The surface covered by this nanobody was a stretch of helices and adjoining loops, part hydrophobic and part charged, on an ankyrin repeat domain-containing protein from Erysipelotrichaceae.

Target sequence, possibly one domain of the protein: MKKLFKDIRNNNVEAIQAAITKNPTIVNEYFDGKTPKKDIGQSPLQVAIKCRHFEIIDLLIAHGADINFMEDPTTVPPHSTCTS

Starting nanobody: QVKLQESGGGLVQPGESLTLSCAVSVRIEGILKIGWYRQAPGKQREMVASILTMGRLIYLDSVKGRFTVSRDNTKNTVKLQMNSLKPEDTAIYYCNAILIGGDRLRRYWGQGTQVTVSS

Co-folded model of the target and the binder:
């Protein structure tokens, strides 16, 4: 999961496609690491939206990412940014 | 404040075609997904066809090859061309848009337009 979230933030579309092809269930799996803190409690789609990586957003939605998920404001740092 | 207005529904015979249209009342920025859902009596609402922000198209398997979703970039409208209609396509059809609002997603629905395919 750390690699996936790093690839999303770095806009590495090919790596995301390869990861989804290998294991399609990752599109809805929450970040499960302790670091970086900015990824804790987030799905791949939430991070892609924060980073405005629209090709990754489309890819995730096309493979079944849950678009009804609302980020809980109390569990996400209010100043999260798209930096690796 | 996004408003979606469907039109083009009606009563048709099996094998006929209809074109649904969805007008968006305000300029849209950050649209992630826009398209069509349907709900038949006694069934759950289901996605029929959608256009993602980069132009990727998604279709329900049972409508592939019969339905075509498109967007008119100059009119802020989304259309659903429905060919070879079957009685099982009978439903209320809803336009739906998903937009980014800050760090959240915001979902908007139209009021629906009825499509009836006689049996």
């Amino acid at each position: 999961m750390k690699k996936l979230f790093k690839d999303i933030r770095n806009n590495n579309v090919e790596a995301i496609q390869a990861a989804i092809t290998k294991n399609p269930t990752i599109v809805n799996e929450y970040f499960d690491g302790k670091t970086p803190k900015k990824d804790i409690g987030q799905s791949p789609l939430q991070v892609a939206i924060k980073c405005r990586h629209f090709e990754i957003i489309d890819l995730l939605i096309a493979h079944g990412a849950d678009i009804n998920f609302m980020e809980d404001p109390t569990t996400v740092p209010p100043h999260s940014t798209c930096t690796s | 404040q996004v408003k979606l207005q469907e039109s083009g529904g009606g009563l048709v015979q099996p094998g006929e075609s209809l074109t649904l249209s969805c007008a968006v009342s305000v300029r849209i920025e950050g649209i992630l997904k826009i398209g069509w859902y349907r709900q038949a009596p006694g069934k759950q609402r289901e996605m029929v066809a959608s256009i993602l922000t980069m132009g990727r198209l998604i279709y329900l398997d049972s409508v592939k090859g019969r339905f075509t979703v498109s967007r008119d970039n100059t009119k802020n409208t989304v259309k659903l061309q429905m060919n070879s209609l079957k009685p099982e396509d009978t439903a209320i059809y809803y336009c739906n848009a998903i937009l980014i609002g800050g760090d959240r997603l915001r979902r908007y629905w139209g009021q629906g337009t009825q499509v009836t395919v006689s049996s």

Every structure and binding outcome here was computed, and none was checked by experiment. Residues are numbered sequentially along each chain, without an antibody numbering scheme. Each trial modified the best design so far, called the current lead. At first this was the starting nanobody, which could not be placed reliably on the target.

In trial 1, L52Y and I58S in CDR2 yielded a predicted binder equivalent to the current lead. Neither design settled into a trustworthy position, so no contacts could explain the result, and both mutations were dropped.

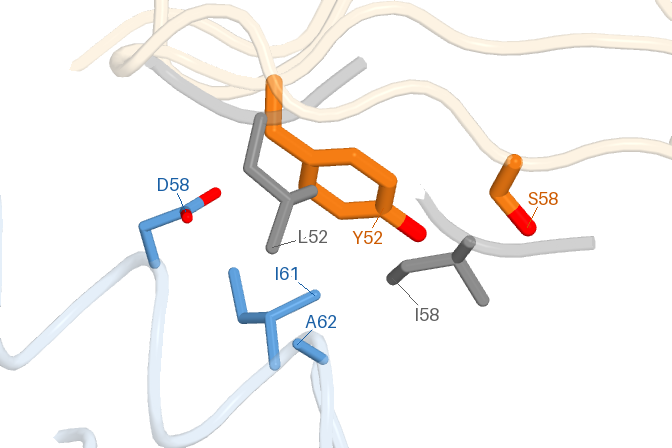
L52Y and I58S, with old side chains in gray, new ones in orange, and target D58, I61 and A62 in blue. Only one of the repeated predictions is pictured each time, with dashes for its possible hydrogen bonds; some don't hold up in repeat predictions, and the text doesn't count them.

The outcome of trial 2, T53F in CDR2, was a gain in predicted binding. The nanobody now had a defined position, with the new ring against target F54 and its backbone hydrogen-bonded to target D58. An aromatic side chain probably covered this hydrophobic part of the helix better than the small, polar threonine. T53F was carried forward.

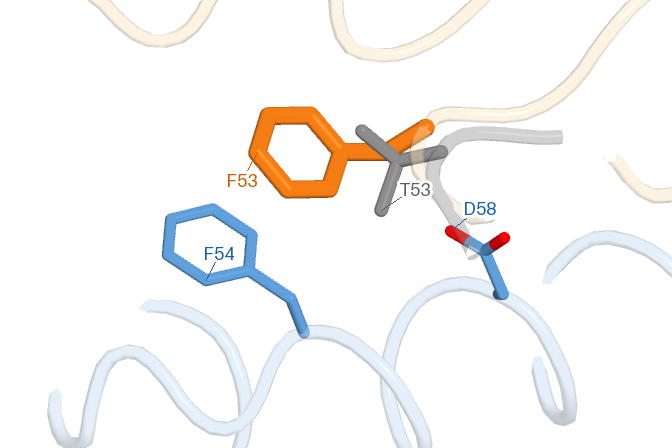
T53F with target F54 and D58.

Trial 3 combined L32E in CDR1 with L52A, G55Y and I58M in CDR2, and the variant was predicted to bind far worse. In the lead, binder L32 had rested on target I57 and I61, binder L52 on target D58, I61 and A62, and binder I58 on target A62, while binder G55 grazed target D58. The variant had no reliable placement. Trimming one leucine and replacing another with a charge plausibly stripped hydrophobic cover from the helix, though no single mutation could be blamed. The lead stood.

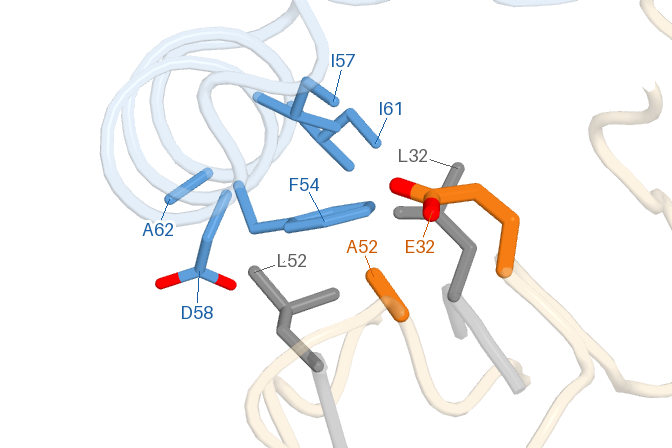
L52A and L32E with target F54, I57, D58, I61 and A62.

With L32R and F53N in trial 4, predicted affinity stayed about level. Binder R32 exchanged packing on target I57 and I61 for a salt bridge to target D58, which binder N53 only brushed. Binder L52 and M54 also lost packing, while binder D103 gained a salt bridge to target R52. The new charge pairs may have offset the lost hydrophobic contact. Neither mutation was kept.

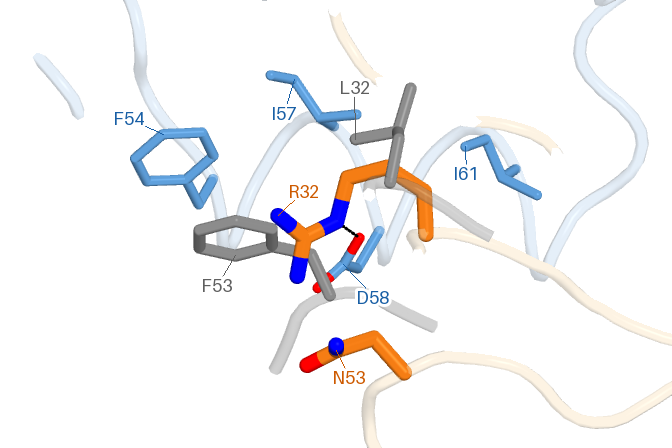
L32R and F53N with target F54, I57, D58 and I61.

In trial 5, I58L in CDR2 and I100L in CDR3 yielded a tighter predicted binder. The partners were unchanged: target A62 for binder position 58, and target I49, R52 and F54 for position 100. Leucine branches farther from the backbone than isoleucine and may have fitted better, but the contacts did not show why. Both mutations joined the lead.

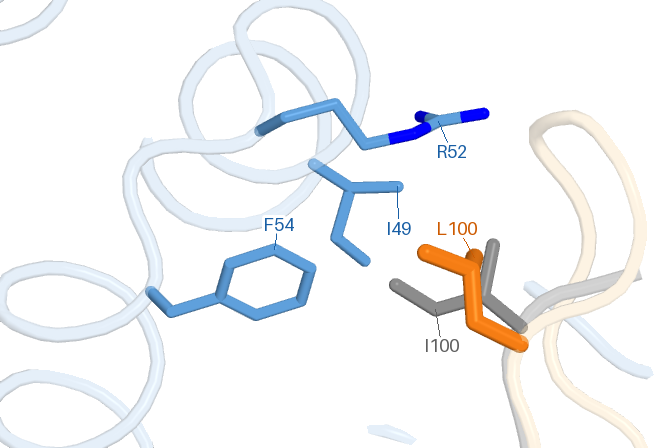
I100L with target I49, R52 and F54.

The outcome of trial 6, K33R in CDR1 with R104G in CDR3, was a loss of predicted binding. Binder position 33 went from skimming target I61 to skimming both I61 and I67. Binder R104 had lain against target P73, whereas glycine only just reached target V76, and binder L105 lost its packing on target I67. Glycine may have both removed contact and loosened the loop. The pair was discarded.

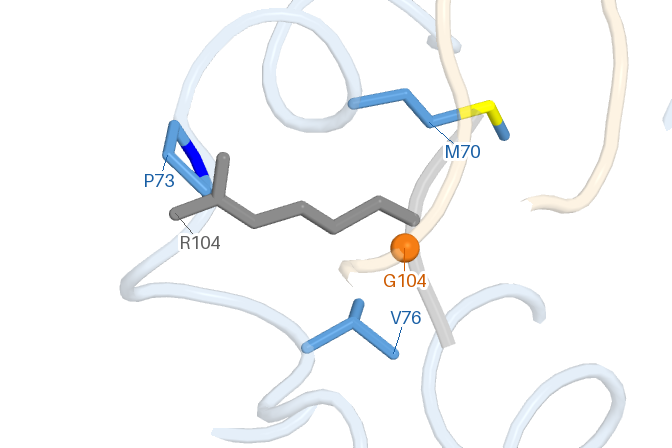
R104G with target M70, P73 and V76.

For I31L in CDR1, trial 7, computed affinity stayed about level. Neither side chain made lasting contact with the target. Binder R107 picked up packing on target I67 without evident benefit, and the lead was unchanged.

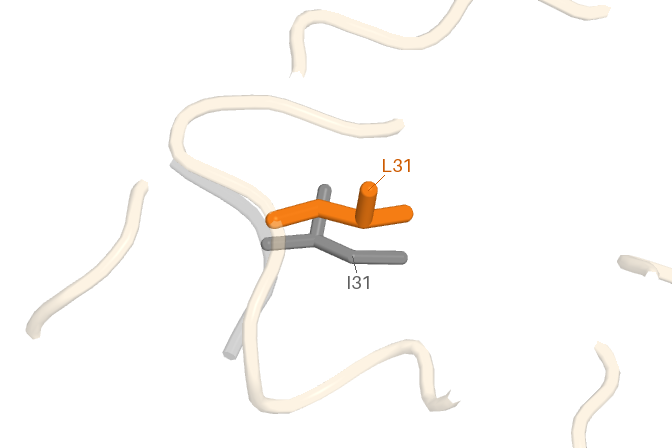
I31L, with no target residue near enough to be drawn.

Next to the current lead, the L58I and L100S variant of trial 8 was predicted to bind worse. Binder position 58 still met target A62, but S100 scarcely reached target I49, where leucine had covered I49, R52 and F54. Binder R107 again gained contact with target I67. The small, polar serine was the likelier cause, although the reversal at position 58 could have contributed. Both leucines stayed.

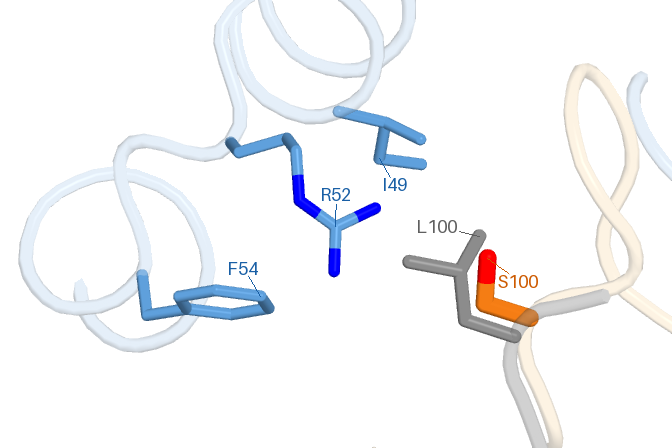
L100S with target I49, R52 and F54.

In trial 9, I98V and R107E in CDR3 yielded a tighter binder in the prediction. Binder V98 kept isoleucine's contact with target I67. Binder R107 had formed a hydrogen bond to target N68 and a salt bridge to target E71, whereas glutamate leaned on target I67. Binder L105 moved from target M70 to F69, and binder R104 left target P73. The loop may have seated better around target I67, enough to outweigh a lost salt bridge. Both mutations were kept.

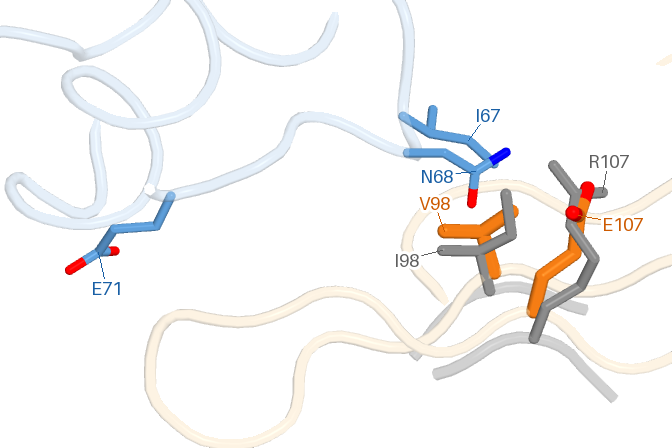
R107E and I98V with target I67, N68 and E71.

The outcome of K33R alone, in trial 10, was no real change in predicted binding. Arginine again added a glancing contact with target I67 to the one with I61, and it was not adopted. This pointed to R104G as the liability in trial 6, though the lead had changed since.

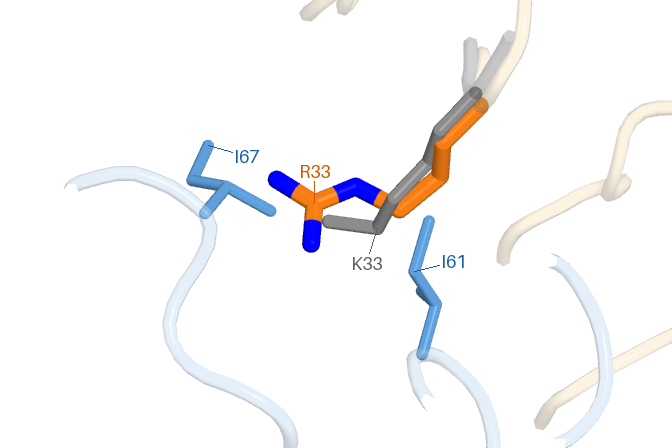
K33R with target I61 and I67.

The trial 11 variant, carrying L52F, F53K, L100Q and D103Q, was expected to bind worse than the current lead. Binder F52 kept leucine's partners, and K53 still lay on target F54 but lost the backbone bond to target D58. Binder position 100 shifted from target R52 and F54 to I49. Binder D103 had packed against target K50 and paired with target R52, while glutamine bonded to the backbone of target H79. Binder G102 lost its backbone bond to target R52, and binder R56 moved from target A62 to L59. Releasing target R52 was a plausible cost, but the mutations were not separated, and none was kept.

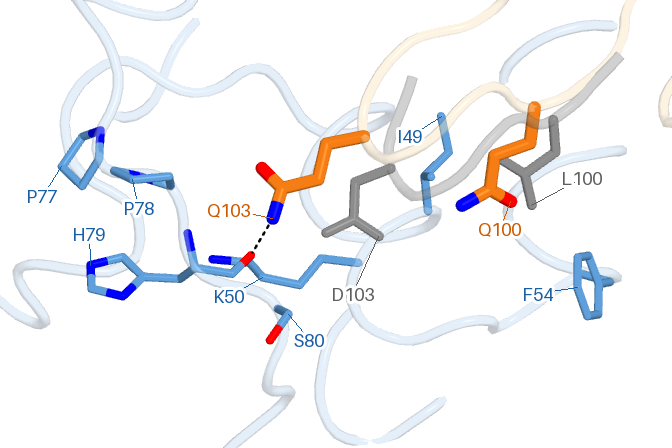
D103Q and L100Q with target I49, K50, F54 and P77 through S80.

With L100F and E107K in trial 12, predicted affinity fell steeply. Binder F100 contacted target I49 and F54 but no longer R52. Binder K107 retained target I67 and added contact with target E71 and a hydrogen bond to N68. Binder L105 slid from target F69 to M70, and binder L32 lost target F54. The ring may have been too bulky, or restoring a positive charge at 107 may have undone the earlier seating of the loop. The lead stood.

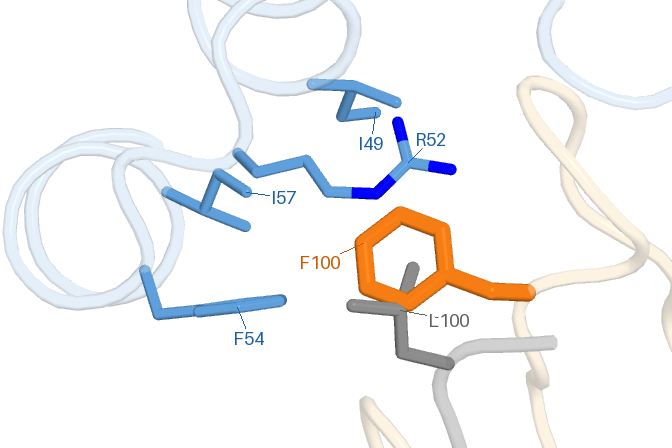
L100F with target I49, R52, F54 and I57.

In trial 13, F53E and M54Y in CDR2 yielded a much looser predicted binder. Binder E53 gave up the packing on target F54 and the backbone bond to target D58, and put a negative charge near that aspartate, probably causing repulsion. Binder Y54 kept methionine's contact with target F54 and backbone bond to D58, but its other packing moved from target D58 to E55. Binder L105 lost target F69. Both mutations were dropped.

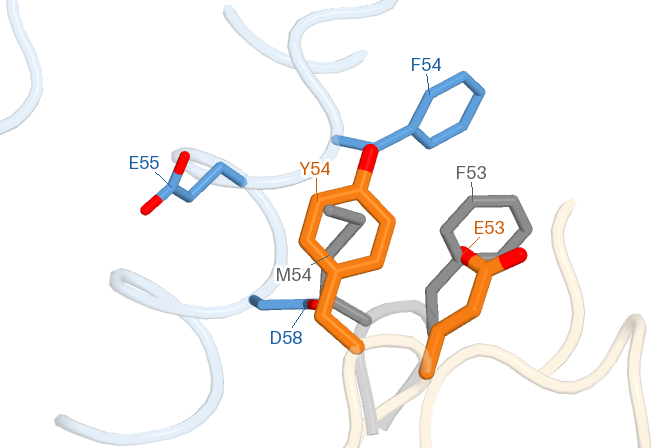
M54Y and F53E with target F54, E55 and D58.

The outcome of F53H and M54N, in trial 14, was a loss of modelled binding. Binder H53 only grazed target D58, while binder N54 kept the packing and backbone bond there. Neither polar side chain covered target F54, which likely explained the decline. The lead was retained.

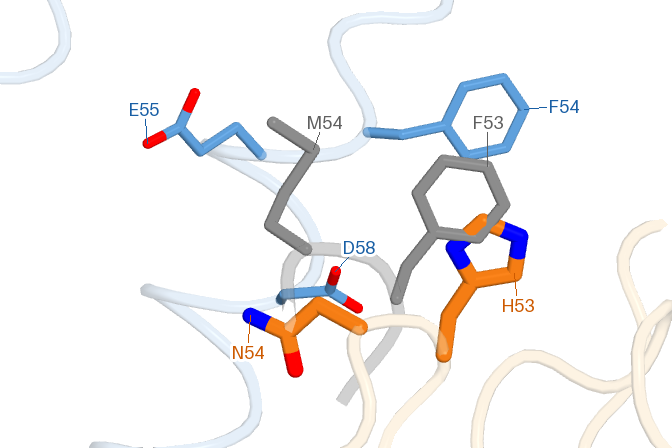
M54N and F53H with target F54, E55 and D58.

Next to the current lead, the F53V and M54Y variant of trial 15 was predicted to bind far worse. Binder V53 hardly reached target D58. Binder Y54 lay against target E55 and D58 with its backbone bond intact, and neither residue covered target F54. A large loss thus needed no charge repulsion. The tyrosine shared with trial 13 was suspect, but both variants also lacked binder F53. The pair was set aside.

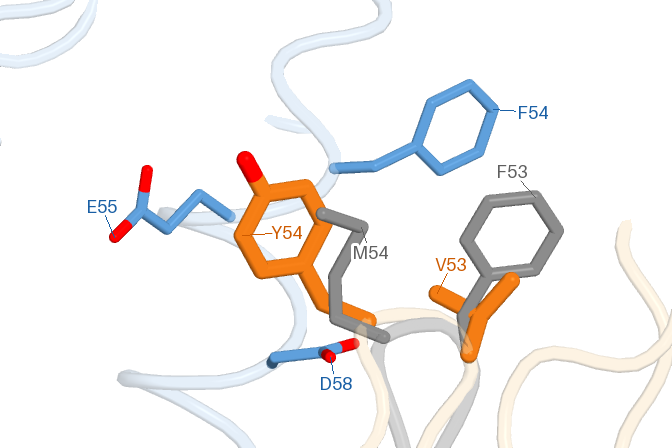
M54Y and F53V with target F54, E55 and D58.

With I31L, L32T and I34V in CDR1 and L99R in CDR3, in trial 16, predicted affinity rose. Binder L32 had packed against target F54, I57 and I61, whereas threonine only skimmed target I57, D58 and I61. The other mutated positions made no persistent target contact before or after. Binder L100 lost target F54, and binder L105 lost target F69. The contacts did not explain the gain, which may have come from loop shape. All four mutations were kept.

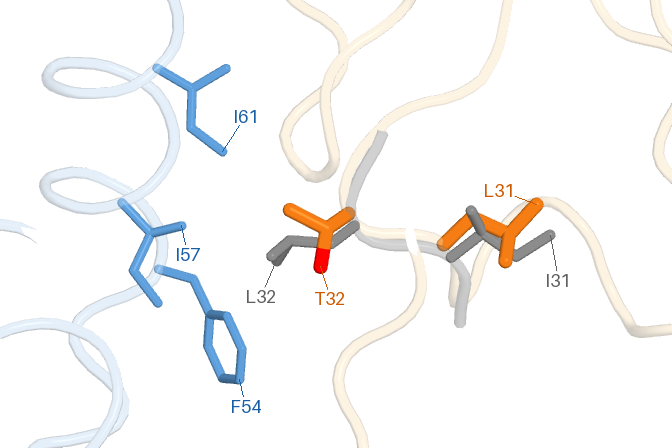
L32T and I31L with target F54, I57 and I61.

That design was the best overall, carrying I31L, L32T, I34V, T53F, I58L, I98V, L99R, I100L and R107E. It was predicted to bind far better than the start, with moderate confidence in its interface.

Final nanobody: QVKLQESGGGLVQPGESLTLSCAVSVRIEGLTKVGWYRQAPGKQREMVASILFMGRLLYLDSVKGRFTVSRDNTKNTVKLQMNSLKPEDTAIYYCNAVRLGGDRLREYWGQGTQVTVSS

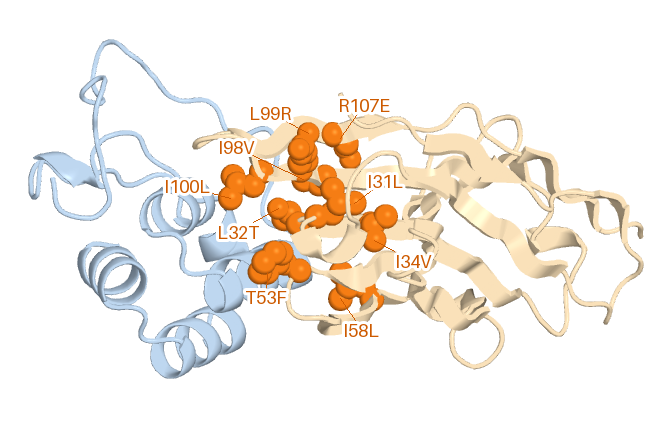
The whole final complex, with the target pale blue, the binder pale orange, and side chains that differ from the start as orange spheres.

The predictions favored a hydrophobic CDR2 along the target helix from F54 to A62. Binder F53 had the clearest support, and with binder M54 it covered target F54 while both backbones bonded to target D58. Leucines at binder positions 52 and 58, with binder R56, extended that cover to target I61 and A62. In CDR3, the favored design placed a medium aliphatic side chain, L100, on target I49 and R52, and held that arginine through the G102 backbone and an acidic D103. Binder V98, L105 and E107 gathered around target I67.

The changes to avoid, all inferred from combined mutations, were an acid at binder position 32 or 53, a shortened side chain at 52, replacements at 53 and 54 that uncovered target F54, tyrosine at 54, polar or bulky residues at 100, glycine at 104, and possibly a positive charge at 107. Overall, the predictions favored well-fitted hydrophobic contact more consistently than added salt bridges.